User: The target is a CYTH domain-containing protein from Actinomycetota.

Target sequence: MERERRFLLAGPPARSRVTVARVITDRYLVGTRLRLRRADFPGGGCELKLTQKVPVPRPGGVQGLVTSTYLSPAEYELLASLPAAVVCKTRLSVPPLGVDVFEGLLQGLVLAEAEFATEEEALSFVPPAGCVAEVTYDVASPEGVSSRPLARKCSGG

Starting binder: MSEFEKQYPGHSVLEMALIGLLVLTPESFRELMESLREKFKDILRPFAEVFEKTNPEMAAKIRKIIQ

Predicted starting complex, target first:
Amino acid sequence: MERERRFLLAGPPARSRVTVARVITDRYLVGTRLRLRRADFPGGGCELKLTQKVPVPRPGGVQGLVTSTYLSPAEYELLASLPAAVVCKTRLSVPPLGVDVFEGLLQGLVLAEAEFATEEEALSFVPPAGCVAEVTYDVASPEGVSSRPLARKCSGG
Amino acid sequence: MSEFEKQYPGHSVLEMALIGLLVLTPESFRELMESLREKFKDILRPFAEVFEKTNPEMAAKIRKIIQ
């Protein structure tokens, strides 16, 4: 989970490379660490999930604890009534990448992420073609948790 | 701790940047950057580059935030 790398892309991937698409609506619930997610699939299915990220200090690194729980439609609708900041995007699977094409007020933003089983795989991964910058980040912490390097511009993107 | 940080605690710097662009004025975002989140500038500068052609309103907002 916390072995992710994230890349800012100049634009969306070629459609021929996309294996799966889904429309994602994220609600960041005000006053909480919770993200409520609805994912709609082209075939008509949907996935409803509640996620919490909690920073956890560890020897040798910084890694946030991520807990996710799947929701029934009724549970989702109750939580969706709460005040939230709402982010909408289309997620495109282009293995090994998940590519988010943002919508609405964030239109024009394209972010790719990849997850790795090991740190060695993460470190050896070559950023995708069209990468403008790497934007890999740790969970924000006031104290006691070291952070990974912030965004850095990719040369020749 | 800013009011924004109290309302959206515990999210990644990237998530906080995205939420901030959606819910804060440029002035309020700049205040956030000056307090504890100076790292937002490193995220937002390349965002302005990619928004320039497709979302000039957001690019302009970011320029006000980081300049």

Model: Every structure and outcome here reflects a prediction model's view of the interface, not a laboratory measurement.

User: The first variant has Leu18Asn, Leu21Ile and Pro46Arg. Binder Leu18 packs against target Phe102 and Leu106, Leu21 against Leu106, and Pro46 against Leu8 and Ala133. Which way does binding move?

Model: Sharply downward, in the prediction. No reliable pose emerges. Polar asparagine and charged arginine probably suit these greasy patches poorly, though the edits' effects cannot be separated.

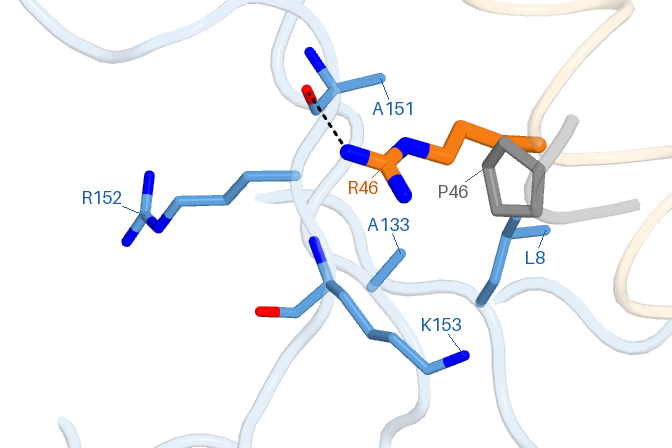
Pro46Arg near target Leu8 and Ala133, with the old side chain gray, the new one orange and target residues blue. The close-ups each come from a single predicted structure, whose polar contacts are dashed; only those that persist from model to model count as bonds in the text.

User: Do Pro9Glu, Ile19Asp and Lys39Ser favour binding? Binder Pro9 rests on target Thr32 and Arg33, Ile19 on Tyr28 and Ala85, and Lys39 on Leu150.

Model: They are predicted to disfavour it strongly, and the binder cannot be placed with confidence. One plausible cost is putting aspartate's charge where isoleucine covered a nonpolar surface.

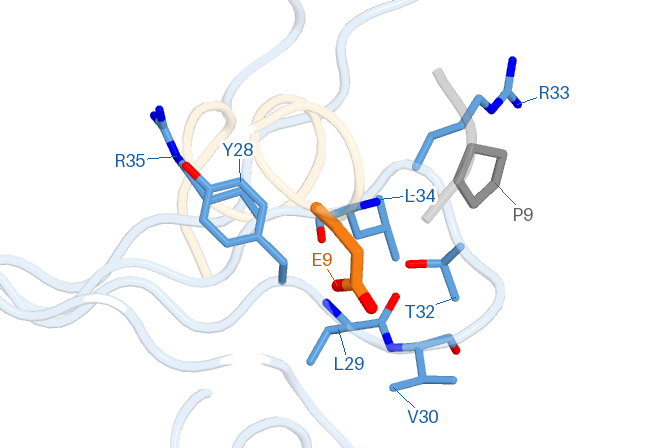
Pro9Glu laid onto the parent's pose, near target Thr32 and Arg33.

User: Is Val13Ile with Leu32Met worth synthesizing for tighter binding? Binder Val13 touches target Tyr137 and Ala140, while Leu32 has no steady contact.

Model: Yes, likely worth it: predicted binding improves, and this becomes the parent sequence. Ile13 keeps Tyr137 but not Ala140, and Met32 makes no steady contact either. Binder His11 loses target Arg33, and binder Glu15 loses target Tyr28. The larger isoleucine may cover Tyr137 better, but the contacts don't establish why the pair helps.

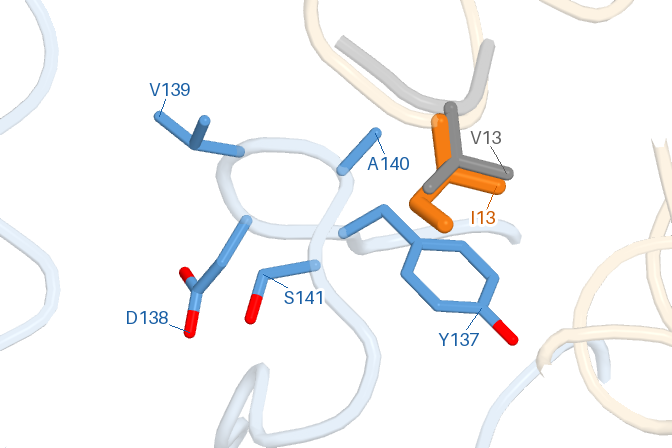
Val13Ile beside target Tyr137 and Ala140.

User: Where do Phe51Leu, Asn55Leu and Met58Val take binding? Binder Phe51 lies along the target loop from Leu106 to Leu109, Asn55 hydrogen-bonds to the backbone of Leu105 and Gln107, and Met58 packs on Leu105.

Model: It is predicted to deteriorate greatly. Leu51 reaches only Gly108 and Leu109, Leu55 rests on Leu106 and Gln107, and Val58 hardly reaches Leu105. A leucine side chain cannot replace asparagine's hydrogen bonds, so losing those, along with methionine's reach, may loosen the hold on this loop.

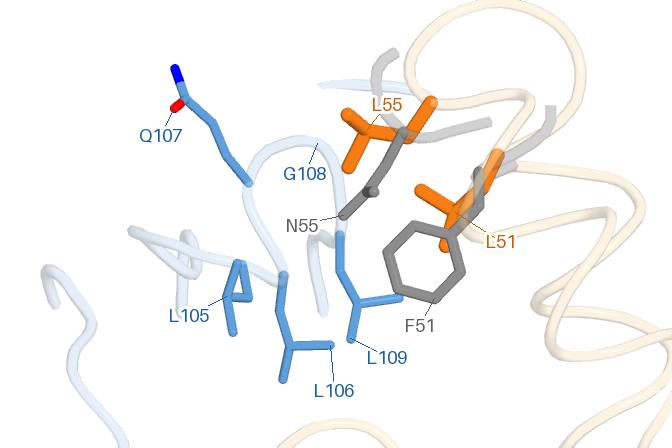
Phe51Leu and Asn55Leu along target Leu105 to Leu109.

User: Do Ile13Asp, Phe51Ile and Thr54Glu help or hinder? Binder Ile13 sits on target Tyr137, Phe51 on that same loop, and Thr54 grazes Gln107 and Gly108.

Model: They hinder considerably, by prediction, and the pose shifts. Asp13 only brushes target Val139, Ile51 moves onto Leu8, and Glu54 skims Ala10 and Val132. Giving up nonpolar packing on both Tyr137 and the loop is a likely reason.

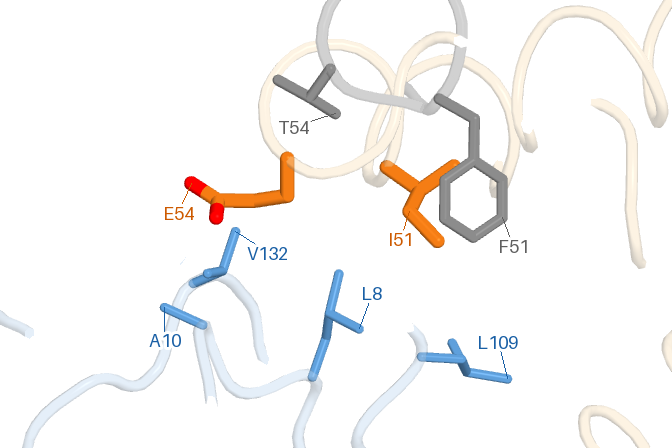
Phe51Ile and Thr54Glu near target Leu8, Ala10 and Val132, with the old binder laid onto the new pose.

User: Would you make Gln7Asp, Lys39Ala and Phe47Ile? Binder Gln7 packs on target Val30 and shares a backbone hydrogen bond with Gly31. Lys39 now just grazes Tyr137, and Phe47 contacts Leu8, Leu109 and Leu111.

Model: No, it is expected to bind far worse, in a different pose. Asp7 has no steady contact, Ala39 meets target Pro149, and Ile47 keeps Leu8 and Leu109. Aspartate may be too short and polar to lie against Val30, though it isn't tested alone.

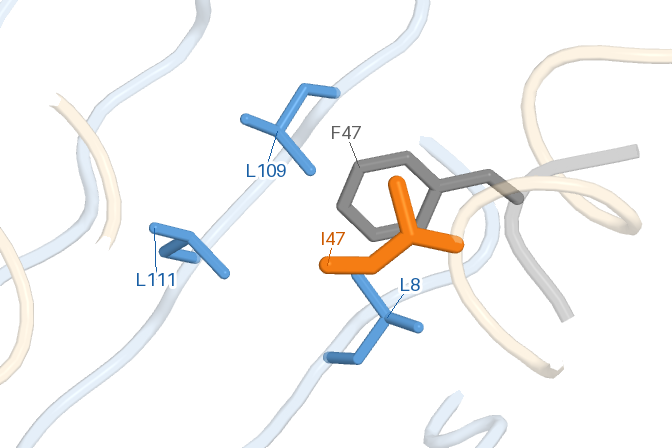
Phe47Ile beside target Leu8, Leu109 and Leu111.

User: What direction for Leu36Phe with Ile43Val? Binder Leu36 has no steady partner, and Ile43 packs on target Tyr137.

Model: Downward: modelled binding is weaker. Phe36 reaches target Ser141 and Pro142, Val43 stays on Tyr137, and binder Glu15 regains its hydrogen bond to target Tyr28. Valine may cover the ring less fully, but the contacts offer no clear explanation.

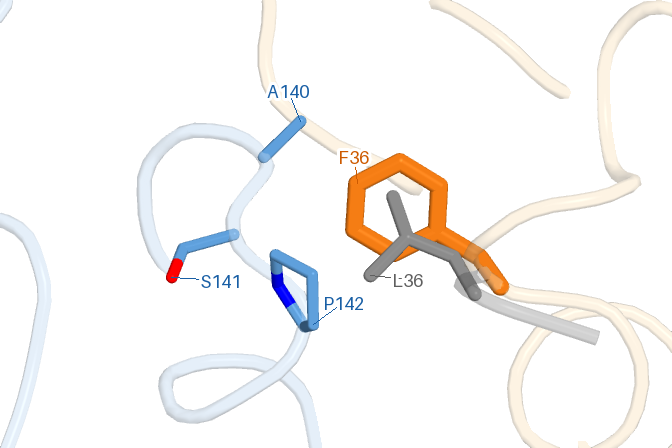
Leu36Phe near target Ser141 and Pro142.

User: Do Gly10Val and His11Ser favour binding? In this binder loop, Gly10 lightly touches target Lys53 and Pro55, and His11 packs on Tyr28.

Model: The prediction is strongly unfavourable. The pose shifts, with Val10 on target Tyr137 and Val139, and Ser11 hydrogen-bonding to Glu4, Arg6 and Glu113. Binder Gln7 loses target Val30 and Gly31, and binder Tyr8 leaves target Tyr28. The loop may need glycine's flexibility or histidine's ring to sit in its original place.

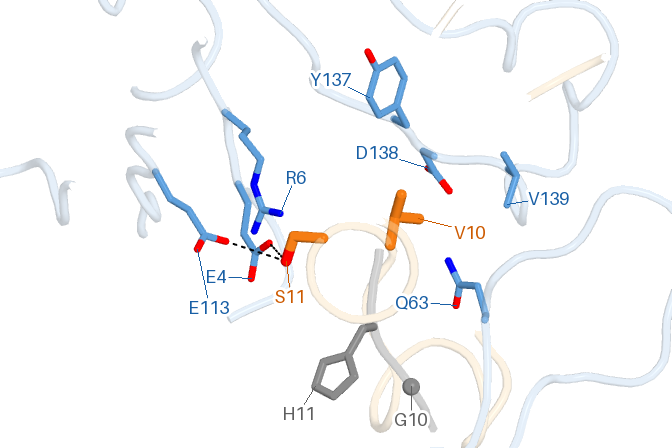
His11Ser and Gly10Val near target Glu4, Arg6, Glu113 and Tyr137, with the old binder laid onto the new pose.

User: Is Leu18Phe with Glu38Pro worth making? Binder Leu18 touches target Phe102 and Leu106, and Glu38 has no lasting contact.

Model: No, predicted binding is worse. Phe18 adds target Leu109 and Leu111, but binder Leu14 loses Leu111 and binder Leu21 loses Leu106. The ring may crowd its neighbours out. Pro38 stays off the target, yet could disturb its helix, since proline lacks a backbone hydrogen-bond donor.

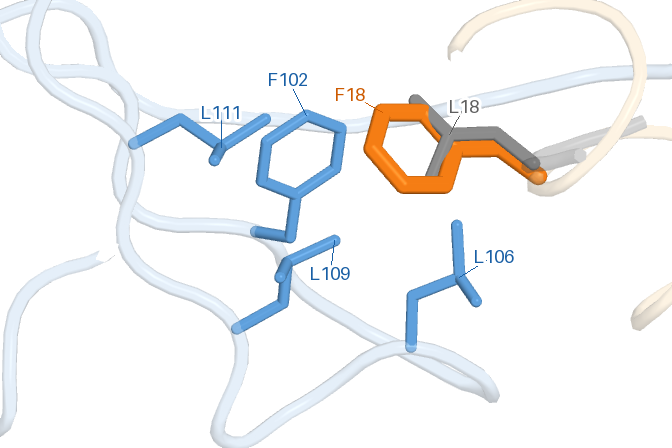
Leu18Phe among target Phe102, Leu106, Leu109 and Leu111.

User: How does binding change with Tyr8Glu and Pro9Lys? Binder Tyr8 nestles against target Tyr28, Val30 and Ala85, and Pro9 against Thr32 and Arg33.

Model: It deteriorates in the model. Glu8 moves to Thr32 and Arg33, forming a salt bridge with the arginine, while Lys9 only skims Arg33 and Pro55. Binder Gln7 loses its backbone-to-backbone bond with target Gly31, though it still hydrogen-bonds there. The salt bridge apparently cannot make up for the lost ring packing.

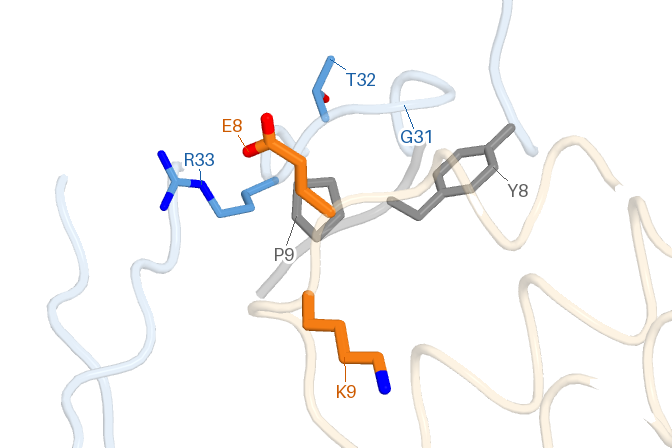
Tyr8Glu and Pro9Lys near target Thr32 and Arg33, with the old binder laid onto the new pose.

User: Are Ser12Leu, Glu15Tyr and Leu18Lys favourable or unfavourable? Binder Ser12 brushes target Asp138, Glu15 forms a salt bridge with Lys53, and Leu18 packs on Phe102 and Leu106.

Model: Very unfavourable, as computed, with no dependable pose. Tyrosine cannot keep the salt bridge, and lysine would bring a charge into a hydrophobic patch; either could be responsible.

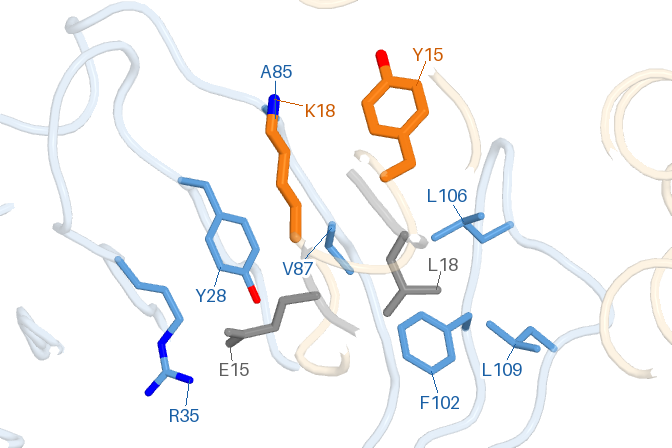
Leu18Lys and Glu15Tyr laid onto the parent's pose, near target Tyr28, Phe102 and Leu106.

User: Should I synthesize Tyr8Asp, Ile13Met and Lys39Ala? Binder Tyr8 covers target Tyr28, Val30 and Ala85, Ile13 packs on Tyr137, and Lys39 grazes it.

Model: No, predicted binding is much weaker, and the placement is uncertain. As with glutamate at position 8, an acid probably cannot stand in for the ring, although the other edits may contribute.

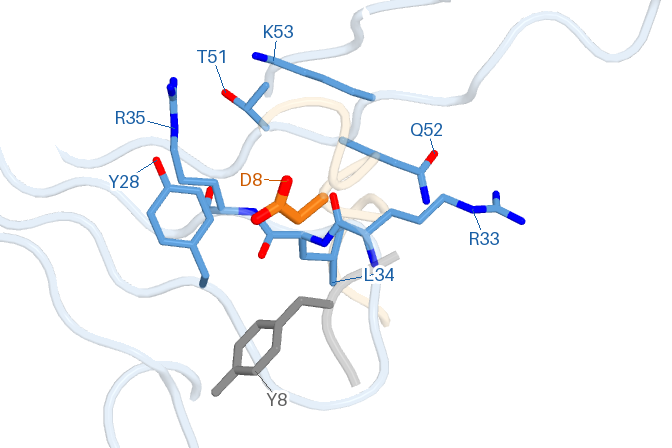
Tyr8Asp laid onto the parent's pose, near target Tyr28 and Arg33.

User: Up or down for Glu15Trp with Phe51Tyr? Binder Glu15 pairs with target Lys53, and Phe51 lies along Leu106 to Leu109.

Model: Steeply down, the prediction says, without a trustworthy pose. Tryptophan removes the charge pairing and adds bulk, while tyrosine's hydroxyl may fit poorly against the loop.

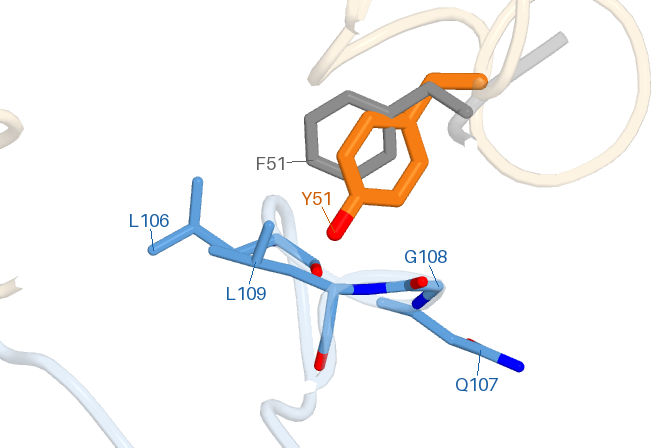
Phe51Tyr laid onto the parent's pose, beside target Leu106 to Leu109.

User: Do Ile19Trp and Asn55Gln favour binding? Binder Ile19 packs on target Tyr28, and Asn55 bonds to the backbone of Leu105 and Gln107.

Model: They are expected to disfavour it heavily. Trp19 rests on target Ala85 instead, and Gln55 bonds to the backbone of Gly104. Binder Gln7, Tyr8 and Pro9 lose target Val30, Ala85 and Thr32, respectively. Tryptophan may nudge that segment aside, and glutamine may be too long to reproduce asparagine's bonds.

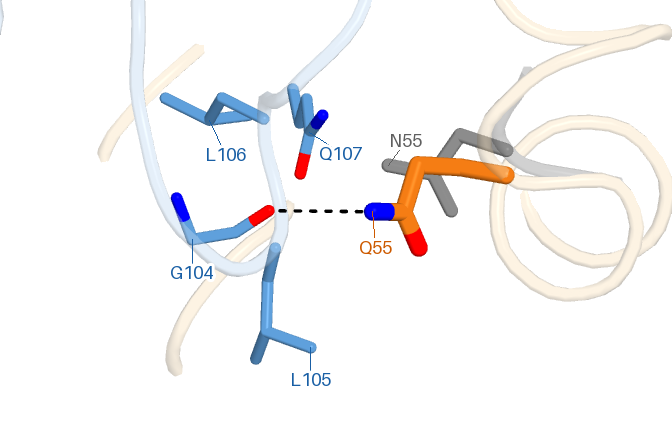
Asn55Gln beside target Gly104 to Gln107.

User: Is Leu36Ile with Glu38Lys worth synthesizing? Neither binder residue steadily touches the target.

Model: No, it is predicted to bind far worse. Neither replacement makes steady contact, and binder Glu15 even regains target Tyr28. The contacts don't explain the loss; an effect on the binder's own shape or charge is possible.

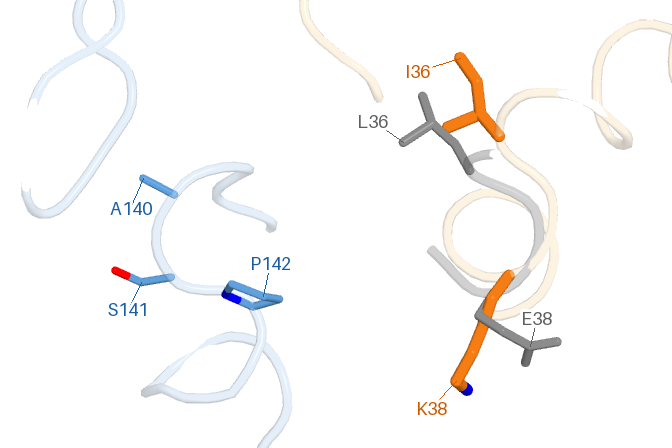
Leu36Ile and Glu38Lys, with target Ala140, Ser141 and Pro142.

User: Which way does binding go with Gln7Lys, Phe47Ile and Phe51Leu? Binder Gln7 holds target Val30 and Gly31, Phe47 touches Leu8, Leu109 and Leu111, and Phe51 spans Leu106 to Leu109.

Model: Upward: predicted binding improves, and these edits carry forward. Lys7 retains the Val30 packing and the Gly31 backbone bond, presumably helped by a long carbon chain that aspartate lacks. Ile47 keeps Leu8 and Leu109, and Leu51 keeps Gly108 and Leu109. Both appeared earlier in losing variants, so their companions may have been at fault, or the smaller side chains may fit better together. No edit earns the credit alone.

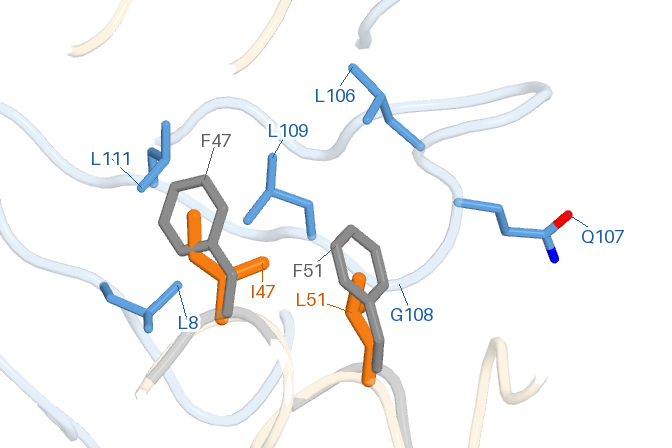
Phe51Leu and Phe47Ile near target Leu8, Gly108 and Leu109.

User: Which design is best overall?

Model: That last variant, with Gln7Lys, Val13Ile, Leu32Met, Phe47Ile and Phe51Leu relative to the start. It is predicted to bind far better than the starting binder, with a confidently modelled interface.

Final sequence: MSEFEKKYPGHSILEMALIGLLVLTPESFREMMESLREKFKDILRPIAEVLEKTNPEMAAKIRKIIQ

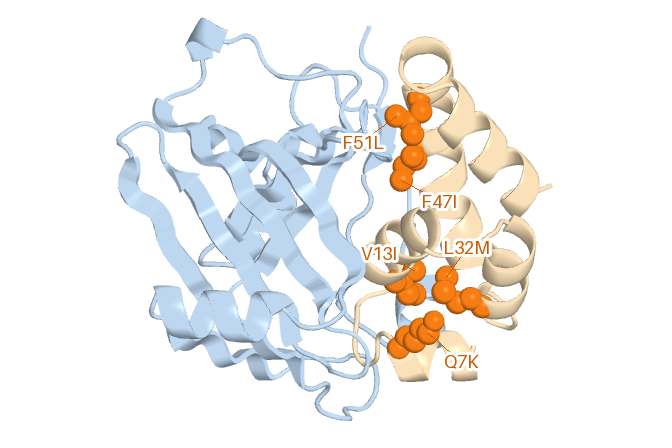
The whole final complex, with the target pale blue, the binder pale orange and side chains that differ from the start as orange spheres.

User: What does this target want from a binder?

Model: The predictions favour a broad, mostly aliphatic face. Binder Leu14, Leu18, Leu21 and Leu22 cover the patch around target Phe102, Leu106 and Leu111. Binder Pro46, Ile47, Val50 and Leu51 cover target Leu8, Leu109 and their neighbours, while isoleucines at binder positions 13 and 43 meet target Tyr137. Around target Tyr28, the favoured arrangement is binder Tyr8, His11 and Ile19, with Pro9 and flexible Gly10 in the loop.

The predictions also favour keeping specific polar links: binder Glu15 to target Lys53, binder Asn55 to the backbone of target Leu105 and Gln107, and the backbone at binder position 7 to target Gly31, with a long side chain such as lysine lying on Val30.

They argue against charges on the nonpolar patches, large rings at binder positions 15, 18 and 19, replacing Asn55, and assuming that positions 36 and 38 are free to change. Extra contacts alone do not ensure better predicted binding. Since every variant combines edits, these preferences for individual positions remain inferences.